# Substitutions in a nanobody against a TubC N-terminal docking domain-containing protein

The nanobody covers a surface of its target where a helix, a strand and the loops around them meet. Acidic residues (Asp25, Glu51, Asp58, Asp62) lie there among Gly23, Ala55, Tyr56 and His69. The target is a TubC N-terminal docking domain-containing protein from an unclassified member of the Autographiviridae; the sequence may be one domain of it. The structures and binding effects described here were all computed, not measured.

Target sequence: MITQKDLFARVQALGLTIRKTEGGDYRIAYPFPPGGPLPMRHALKIKERIEAMAAYTDDRDDAYGTAIHMSKPAAVAAAHKALLAAG

Starting nanobody sequence: EVKLVESGGGLVQPGGSLRLSCAASGSDFRFRSMGWYRQTPGKQRDLVADIFHALFTNYGDSVKGRFTISRDNTKNTVYLQMNSLKPEDTAVYYCYGRRGGGPKYWGQGTQVTVSS

Here is the predicted structure of the unmutated complex.
């Protein structure tokens, strides 16, 4: 099992955000503001969509594996499509 | 202290539909995955469907195309829409939730009966 410091560094290097919640979960999410050409006129709806796509787990190895999946080009493309639907 | 509560079970005619709901209370965390198993007397529990975050769904072979799992990912709440019900779908349906590691949390079960 990787250390918390190592987990955070690896997830951030994948272009994702990570934090530990008061409930003991690691929260992994796409960043705000999102990269690329996205309309920001509806920032609240974009933030809501990012939260709906967020992953929560208390296991560090699971958190890293989930982050790898979320960073794959197909997953990133699907996430951006969902964010575009907000605007 | 975590409690999972199923609702929506009951008696329905073949070809009918039911919607199961399951909500967790007493948790300050979100489940990594939630889903449904079912069990008939004398058999092991079988996976019906589960959903990991908002990313992946899995379905048992016998329910594909008829059942749809969905989740409010911002809550510990999961739904199972069951369409085109058959007598063989008769079972006790159990909701479950799981964090990244460790054991599954189980509900008490809800009876679904498909009969003329």
């Amino acid at each position: 099992m990787i250390t918390q410091k190592d987990l955070f560094a690896r997830v951030q290097a994948l272009g994702l955000t990570i934090r530990k919640t008061e409930g003991g979960d690691y929260r992994i999410a796409y960043p705000f503001p999102p990269g690329g050409p996205l309309p920001m006129r509806h920032a609240l709806k974009i933030k809501e969509r990012i939260e709906a796509m967020a992953a929560y787990t208390d296991d560090r190895d699971d958190a890293y594996g989930t982050a790898i999946h979320m960073s794959k080009p197909a997953a990133v493309a699907a996430a951006h499509k969902a964010l575009l639907a907000a605007g | 202290e975590v409690k999972l509560v199923e609702s929506g079970g009951g008696l329905v005619q073949p070809g009918g539909s039911l919607r199961l709901s399951c909500a967790a209370s007493g948790s300050d965390f979100r489940f990594r995955s939630m889903g449904w198993y079912r069990q008939t007397p004398g058999k092991q529990r079988d996976l019906v469907a589960d959903i990991f975050h908002a990313l992946f769904t899995n379905y048992g072979d016998s329910v594909k195309g008829r059942f749809t799992i969905s989740r409010d990912n911002t809550k510990n709440t999961v739904y199972l829409q069951m369409n085109s019900l058959k007598p063989e779908d008769t079972a006790v349906y159990y909701c479950y939730g799981r964090r990244g590691g460790g054991p599954k949390y189980w509900g008490q079960g809800t009876q679904v009966t498909v009969s003329s």

Residues are numbered sequentially along each chain, not by an antibody scheme. In the starting model, three binder arginines faced the acidic residues: Arg30 and Arg32 in CDR1 and Arg99 in CDR3. His53 and Phe56 in CDR2 covered Ala55, Tyr56 and His69, and framework Asn73 hydrogen-bonded to the target's backbone. Each candidate was compared with the working design, which it replaced only if predicted to be better.

## Asp28→Thr + His53→Trp + Arg99→Lys

In the binder, Asp28 (CDR1) lay against the target's Gly23 and His53 (CDR2) against Ala55 and Tyr56. Arg99 (CDR3) formed salt bridges with Asp25 and Asp58 and hydrogen-bonded to the backbone of Gly23. The triple substitution was predicted to diminish binding greatly, so the working design stayed as it was. No reliable placement emerged for the new side chains. One likely factor is that lysine keeps arginine's charge but can form fewer hydrogen bonds.

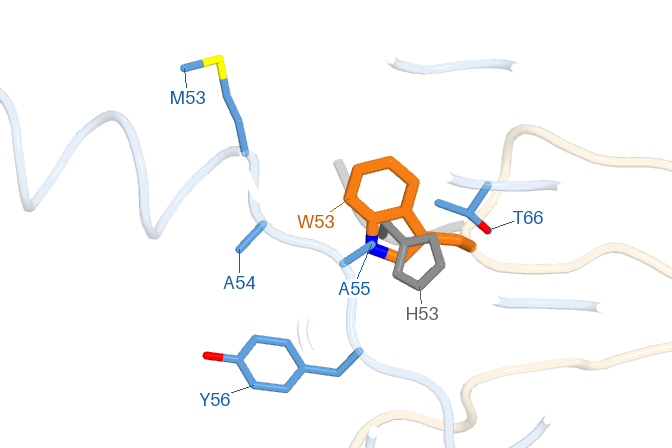
His53→Trp, with the old side chain gray, the new one orange and the target's Met53, Ala54, Ala55, Tyr56 and Thr66 blue. These views use one predicted model apiece and draw its polar contacts as dashes; the text counts only contacts that most of the models share.

## Asp28→Asn + Gly102→Ser + Lys104→Pro

Asp28 again started against the target's Gly23; Gly102 and Lys104, both in CDR3, had no steady contact. This candidate was expected to bind about as well as the working design, and it was not adopted. Asn28 and Pro104 made no lasting contact, Ser102 only grazed the target's Asp58, and the backbone hydrogen bond from binder Gly100 to Asp58 disappeared. The contacts do not show why that loss cost so little.

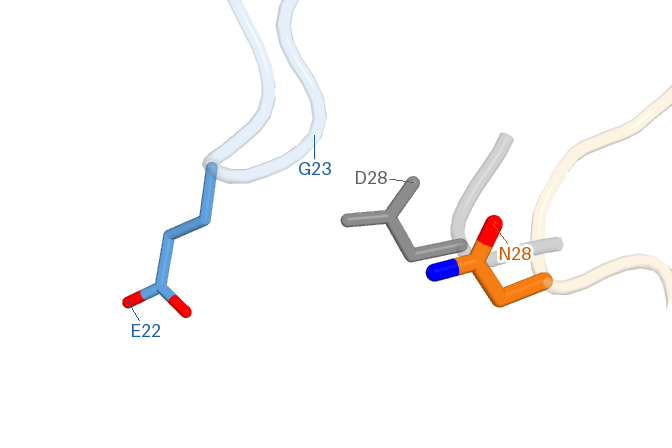
Asp28→Asn beside the target's Glu22 and Gly23.

## Asp28→Asn + His53→Gln + Arg99→Lys

The same three positions as in the first candidate were changed, with Asp28 on the target's Gly23, His53 on Ala55 and Tyr56, and Arg99 bridging Asp25 and Asp58. The result was expected to be a much weaker binder, and the working design was retained. The interface could not be modelled with confidence. Since Asn28 had just appeared in a nearly neutral candidate, suspicion falls on the other two changes, though neither was isolated.

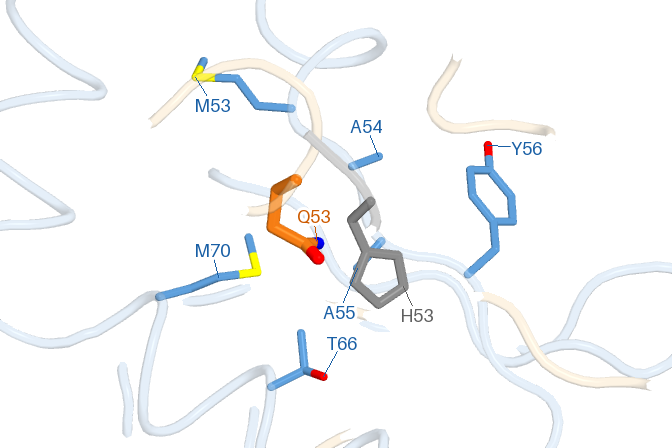
His53→Gln, with the target's Met53, Ala54, Ala55, Tyr56, Thr66 and Met70.

## His53→Gly + Gly100→Ser + Gly101→Ser

His53 covered the target's Ala55 and Tyr56, while the backbones of Gly100 and Gly101 in CDR3 each hydrogen-bonded to Asp58. Together, the substitutions were predicted to destabilize the complex severely, and none was kept. The new residues had no trustworthy positions. Glycine at 53 removes a side chain that had covered the target, which may have contributed; the serines' share is unknown.

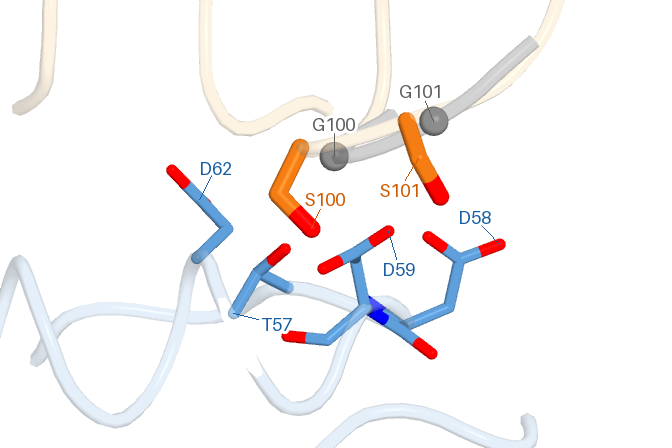
Gly100→Ser and Gly101→Ser laid onto the earlier pose, near the target's Thr57, Asp58, Asp59 and Asp62.

## Asp28→Gly + Leu55→Arg + Phe56→Tyr

Asp28 touched the target's Gly23. In CDR2, Leu55 lightly brushed Thr66, His69 and Met70, and Phe56 rested on His69. This candidate was expected to be a far weaker binder, leaving the working design in place. No dependable arrangement was found for it. Arginine puts a charge where leucine had met a partly hydrophobic patch, a plausible but unisolated cause.

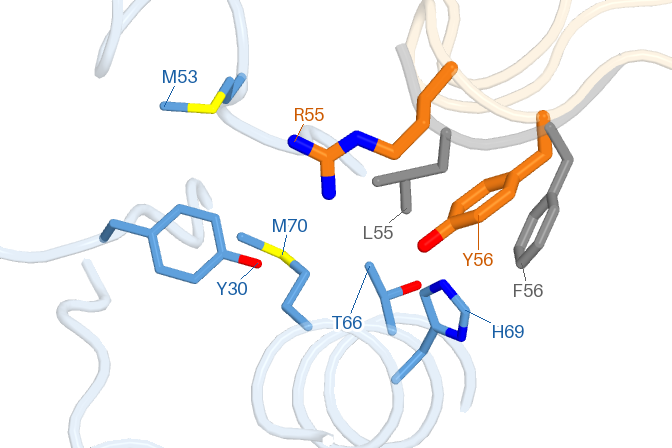
Leu55→Arg and Phe56→Tyr laid onto the earlier pose, with the target's Tyr30, Met53, Thr66, His69 and Met70.

## Asp28→Lys + Arg32→Leu + Gly100→Ser

Besides Asp28 on the target's Gly23 and the backbone bond from Gly100 to Asp58, this candidate altered Arg32 in CDR1, which formed a salt bridge with the target's Asp62. Binding was predicted to diminish sharply, and the working design did not change. The model was too uncertain to assign new contacts. Leucine carries no charge and so cannot replace the salt bridge to Asp62, which probably mattered.

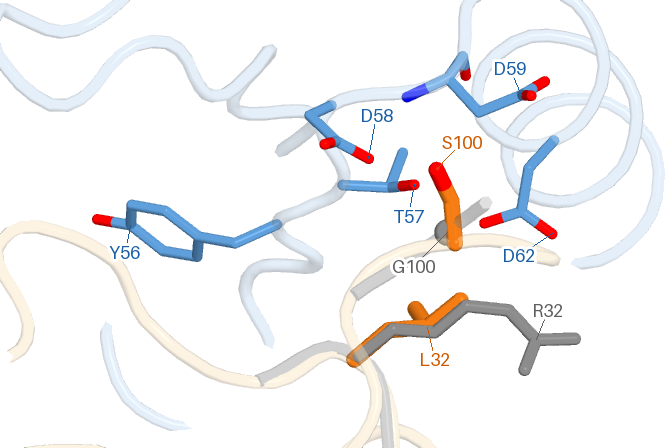
Arg32→Leu and Gly100→Ser laid onto the earlier pose, with the target's Tyr56, Thr57, Asp58, Asp59 and Asp62.

## Asp28→Asn + Arg30→His

Asp28 sat on the target's Gly23. Arg30, also in CDR1, formed a salt bridge with Glu51, packed against Tyr56 and hydrogen-bonded through its backbone to Asp25. The pair was predicted to destabilize the complex strongly, and the working design was kept. No clear pose was recovered. Histidine is smaller and often uncharged, so a weakened link to Glu51 is a reasonable inference.

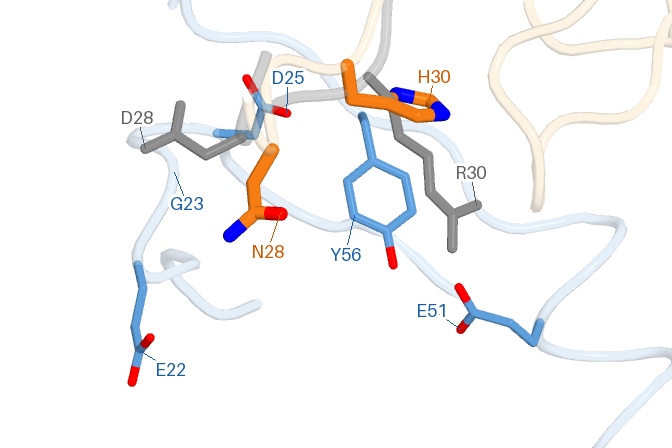
Asp28→Asn and Arg30→His laid onto the earlier pose, with the target's Glu22, Gly23, Asp25, Glu51 and Tyr56.

## Leu55→Ala + Phe56→Val

Both CDR2 residues faced the target's second helical stretch: Leu55 grazed Thr66, His69 and Met70, and Phe56 packed on His69. With both side chains trimmed, the candidate was expected to be a plainly weaker binder, and the substitutions were dropped. Their new contacts could not be determined. Both replacements are smaller, so lost hydrophobic surface is the likeliest reason.

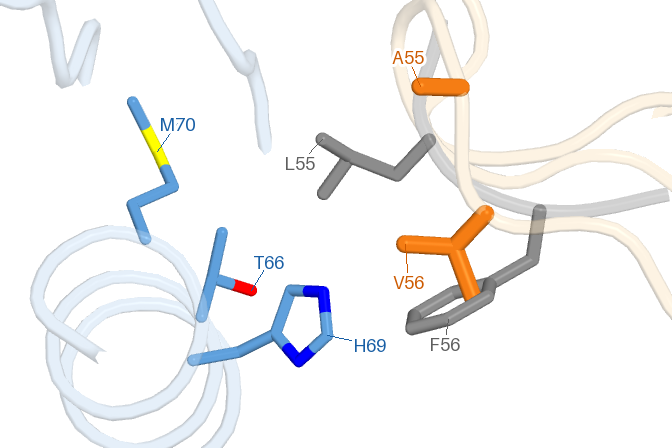
Leu55→Ala and Phe56→Val, with the target's Thr66, His69 and Met70.

## Asp28→Asn + Phe29→Leu + Gly101→Arg

In CDR1, Asp28 packed on the target's Gly23 and neighboring Phe29 only skimmed Gly23 and Asp25. In CDR3, the backbone of Gly101 hydrogen-bonded to Asp58. This combination was predicted to boost binding clearly, and all three substitutions were carried into the working design. Asn28 and Leu29 both packed on Gly23, while Arg101 formed a salt bridge with Asp59. That new pairing of opposite charges probably helped, though its share was not isolated.

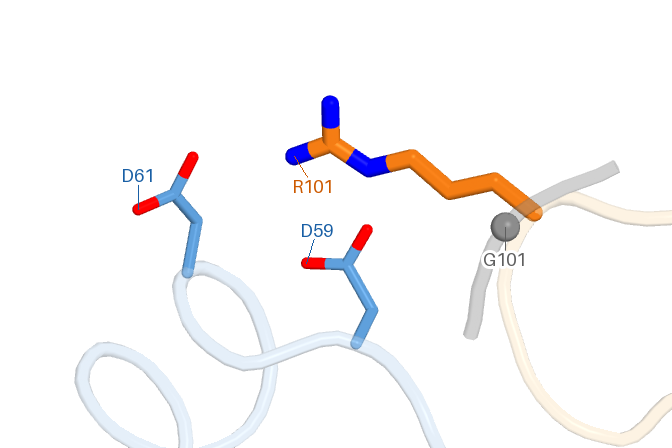
Gly101→Arg, with the target's Asp59 and Asp61.

## Arg30→Lys + Arg99→Lys

In the updated working design, Arg30 kept its salt bridge to the target's Glu51 and its backbone bond to Asp25, and also hydrogen-bonded to Tyr56. Arg99 still bridged Asp25 and Asp58. Changing both to lysine was predicted to diminish binding drastically, so neither was adopted. The contacts could not be resolved. Positive charge alone seems insufficient here, perhaps because lysine offers fewer hydrogen bonds.

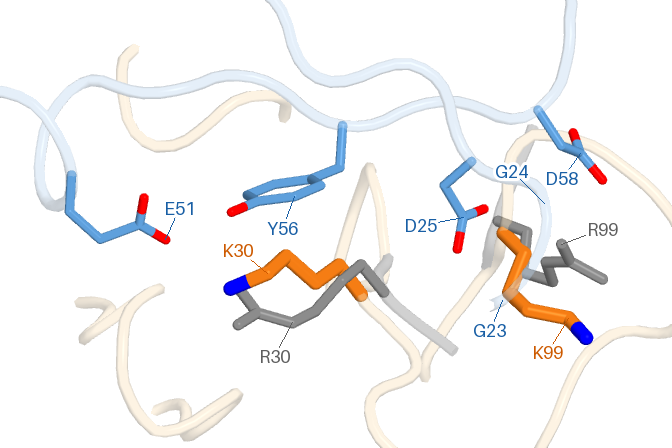
Arg30→Lys and Arg99→Lys laid onto the earlier pose, with the target's Gly23, Gly24, Asp25, Glu51, Tyr56 and Asp58.

## Arg30→Lys + Arg32→Tyr + Leu55→Phe

Arg30 held the target's Glu51, Asp25 and Tyr56; Arg32 paired with Asp62 and shared a backbone-to-backbone hydrogen bond with Tyr56; Leu55 grazed His69 and Met70. The complex was predicted to be heavily destabilized, and the working design remained. The binder shifted on the target. Lys30 retained the Glu51 salt bridge and Phe55 packed on Tyr30 and Met53, but Tyr32 had no steady contact. The lost charge pairing with Asp62 is a likely contributor.

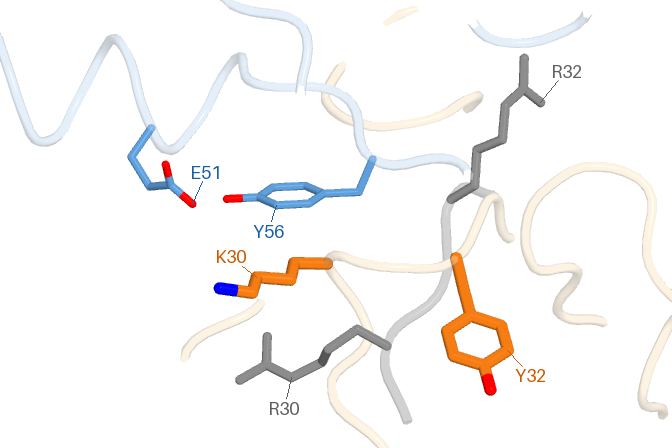
Arg30→Lys and Arg32→Tyr, with the old binder laid onto the new pose and the target's Glu51 and Tyr56.

## Arg30→His + His53→Ala + Leu55→Phe

Arg30 had the same contacts as before, His53 now packed on the target's Ala55 and Thr66, and Leu55 brushed His69 and Met70. This candidate was expected to be a distinctly weaker binder and was set aside. His30 still packed on Tyr56 but lost its links to Glu51 and Asp25. Ala53 kept Ala55, and Phe55 reached Met53 and Met70. The added hydrophobic contact apparently did not make up for the missing salt bridge.

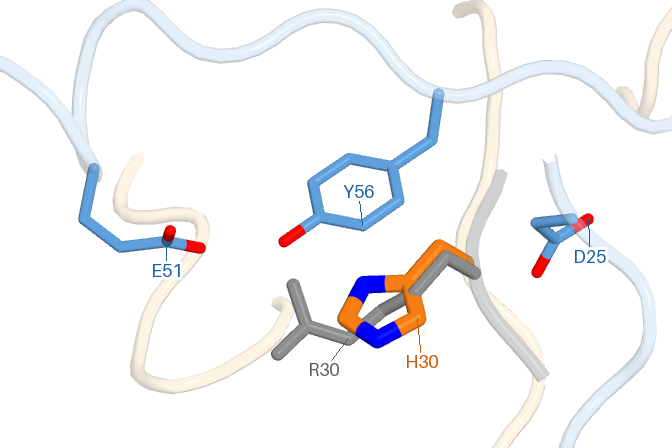
Arg30→His, with the target's Asp25, Glu51 and Tyr56.

## Arg30→Met + Arg99→Lys

Arg30 again engaged the target's Glu51, Asp25 and Tyr56, and Arg99 engaged Gly23, Asp25 and Asp58. Binding was predicted to diminish very substantially, and the working design was left untouched. No firm pose supported either new side chain. Methionine is uncharged and cannot form the salt bridge to Glu51, a probable part of the loss.

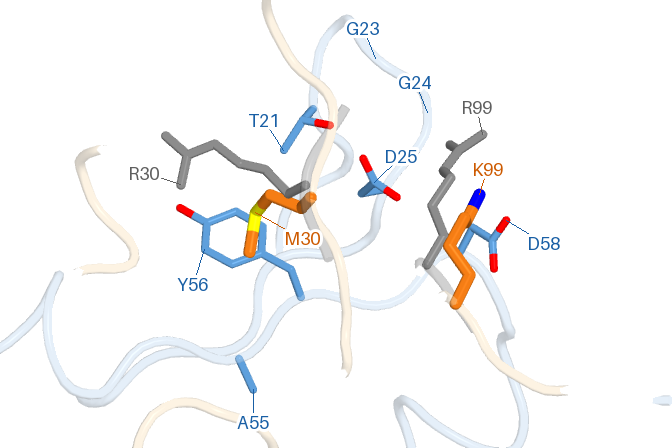
Arg30→Met and Arg99→Lys laid onto the earlier pose, with the target's Thr21, Gly23, Gly24, Asp25, Ala55, Tyr56 and Asp58.

## Phe31→Met + Arg32→Phe + Phe56→Thr

Phe31 in CDR1 scarcely met the target's Tyr56, Arg32 formed its salt bridge with Asp62, and Phe56 packed on His69. The three changes were predicted to destabilize the complex profoundly, and none was retained. The new contacts stayed undefined. Phenylalanine cannot pair with Asp62's charge, which may explain part of the drop, but the effects of the three cannot be separated.

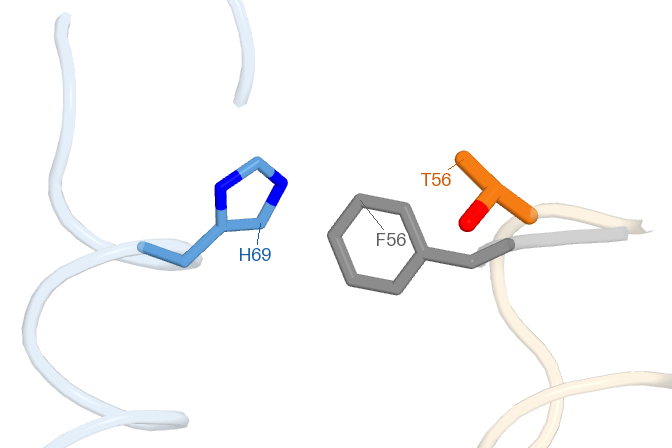
Phe56→Thr laid onto the earlier pose, with the target's His69.

## Leu29→His + His53→Tyr + Arg101→Ser

Leu29 packed on the target's Gly23, His53 on Ala55 and Thr66, and Arg101 formed a salt bridge with Asp59. The candidate was expected to bind far more weakly than the working design, which stood. It had no dependable interface model. Serine is uncharged, so the salt bridge to Asp59 could not survive; this probably contributed.

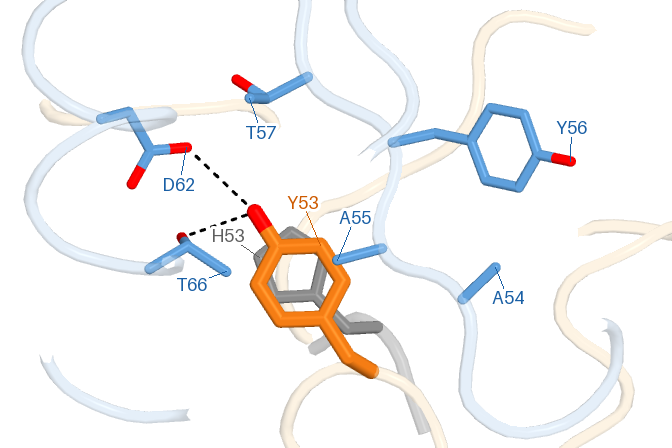
His53→Tyr, with the target's Ala54, Ala55, Tyr56, Thr57, Asp62 and Thr66.

## Phe52→Ile + His53→Pro + Ala54→Leu

All three positions lie in CDR2. Phe52 had no steady contact, His53 packed on the target's Ala55 and Thr66, and binder Ala54 only grazed the target's Ala52. The set was predicted to stabilize the complex clearly, and it joined the working design. Pro53 barely met Ala52 and Ala54, but Leu54 packed on Met53 and the unchanged Leu55 now packed on His69. The larger hydrophobic side chain at 54 plausibly helped, although the three were not tested apart.

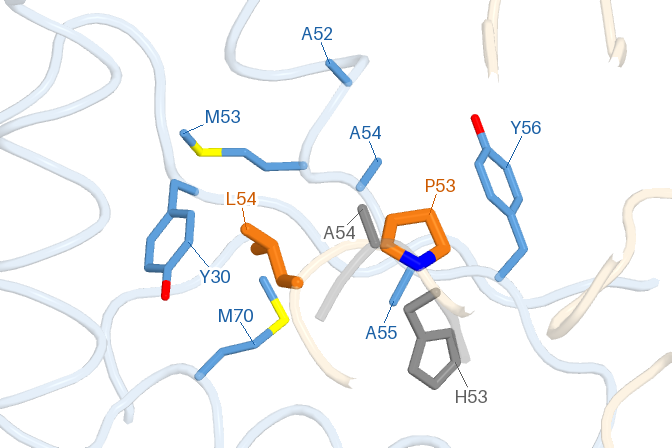
His53→Pro and Ala54→Leu, with the target's Tyr30, Ala52, Met53, Ala54, Ala55, Tyr56 and Met70.

## Leu55→Tyr + Arg99→Lys + Gly100→Phe

Leu55 packed on the target's His69, Arg99 bridged Asp25 and Asp58, and the backbone of Gly100 hydrogen-bonded to Asp58. These substitutions were predicted to diminish binding severely, and the working design continued unchanged. The new arrangement was unresolved. Phenylalanine is much bulkier than glycine and may have disturbed the tight contact at Asp58, alongside any cost from Lys99.

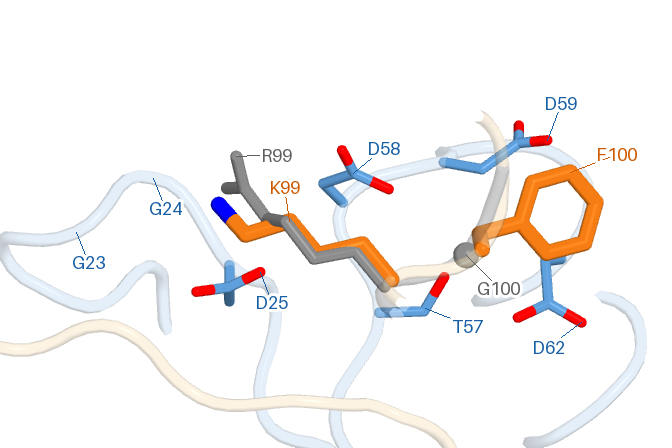
Arg99→Lys and Gly100→Phe laid onto the earlier pose, with the target's Gly23, Gly24, Asp25, Thr57, Asp58, Asp59 and Asp62.

## Leu29→Gly + Leu55→Phe + Arg99→Asp

Leu29 lightly touched the target's Gly23 and Asp25, Leu55 packed on His69, and Arg99 held Asp25 and Asp58. The outcome was expected to be a dramatically weaker binder, so no change was accepted. No credible pose appeared. Aspartate would set negative charge against two acidic target residues, and the resulting repulsion is a likely cause.

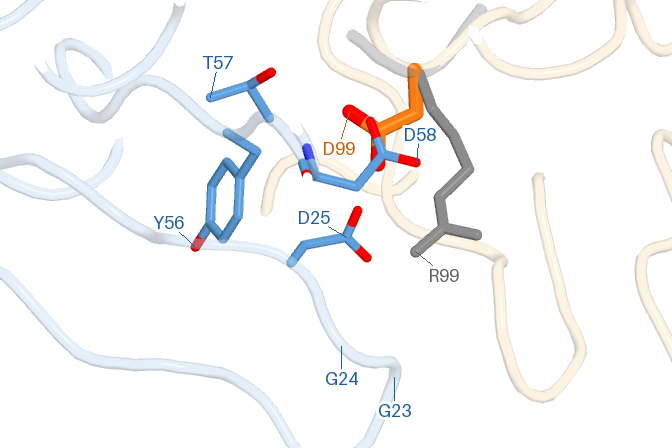
Arg99→Asp laid onto the earlier pose, with the target's Gly23, Gly24, Asp25, Tyr56, Thr57 and Asp58.

## Arg98→Glu + Gly102→Ser

Neither CDR3 residue had steady contact with the target beforehand. The pair was predicted to boost binding clearly, and both substitutions entered the working design. Ser102 hydrogen-bonded to the target's Asp58, and Arg99 added a backbone-to-backbone hydrogen bond to the same residue. Leu54 moved from Met53 to Met70, while Leu55 lost His69. Serine's polar side chain probably helped; Glu98 touched nothing, so its role is unexplained.

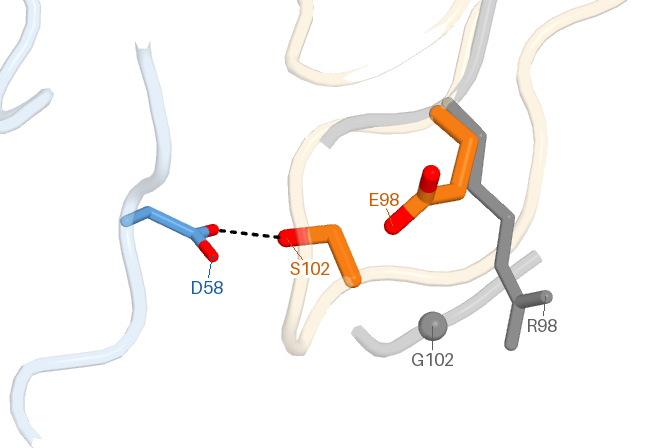
Arg98→Glu and Gly102→Ser, with the target's Asp58.

## The final design

This last working design was the best overall and was expected to be a far stronger binder than the starting nanobody, with moderate confidence in its modelled interface. It carries Asp28→Asn, Phe29→Leu, Phe52→Ile, His53→Pro, Ala54→Leu, Arg98→Glu, Gly101→Arg and Gly102→Ser.

Final nanobody sequence: EVKLVESGGGLVQPGGSLRLSCAASGSNLRFRSMGWYRQTPGKQRDLVADIIPLLFTNYGDSVKGRFTISRDNTKNTVYLQMNSLKPEDTAVYYCYGERGRSPKYWGQGTQVTVSS

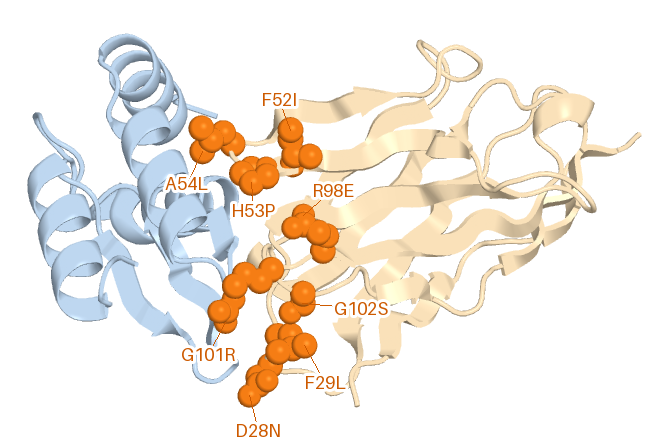
The whole final complex, target pale blue and binder pale orange, with side chains that differ from the start as orange spheres.

## What this target wants from a binder

The predictions favor arginines set against the target's acidic residues: Arg30 for Glu51, Arg32 for Asp62, Arg99 for Asp25 and Asp58, and Arg101 for Asp59. Every candidate that replaced one of them was predicted to be weaker, even when lysine kept the charge at 30 or 99. Other positions always changed too, so the cost of each loss remains uncertain.

Around Asp58, a compact CDR3 seems best. Gly100 is worth keeping, since both serine and phenylalanine there appeared only in much weaker candidates, while Ser102 can add a hydrogen bond. In CDR2, leucine suits position 54, near His69 and Met70. Leu55 is also best left alone: smaller, charged and aromatic replacements all came in weaker combinations. Proline at 53 appeared in a favorable set, whereas five other replacements did not. In CDR1, Leu29 fits against Gly23, and Asn28 is tolerated. Framework Asn73 should stay to hold the target's backbone at Glu51 and Ala54.

The changes to avoid are acidic or uncharged residues in place of the key arginines, and bulk at position 100.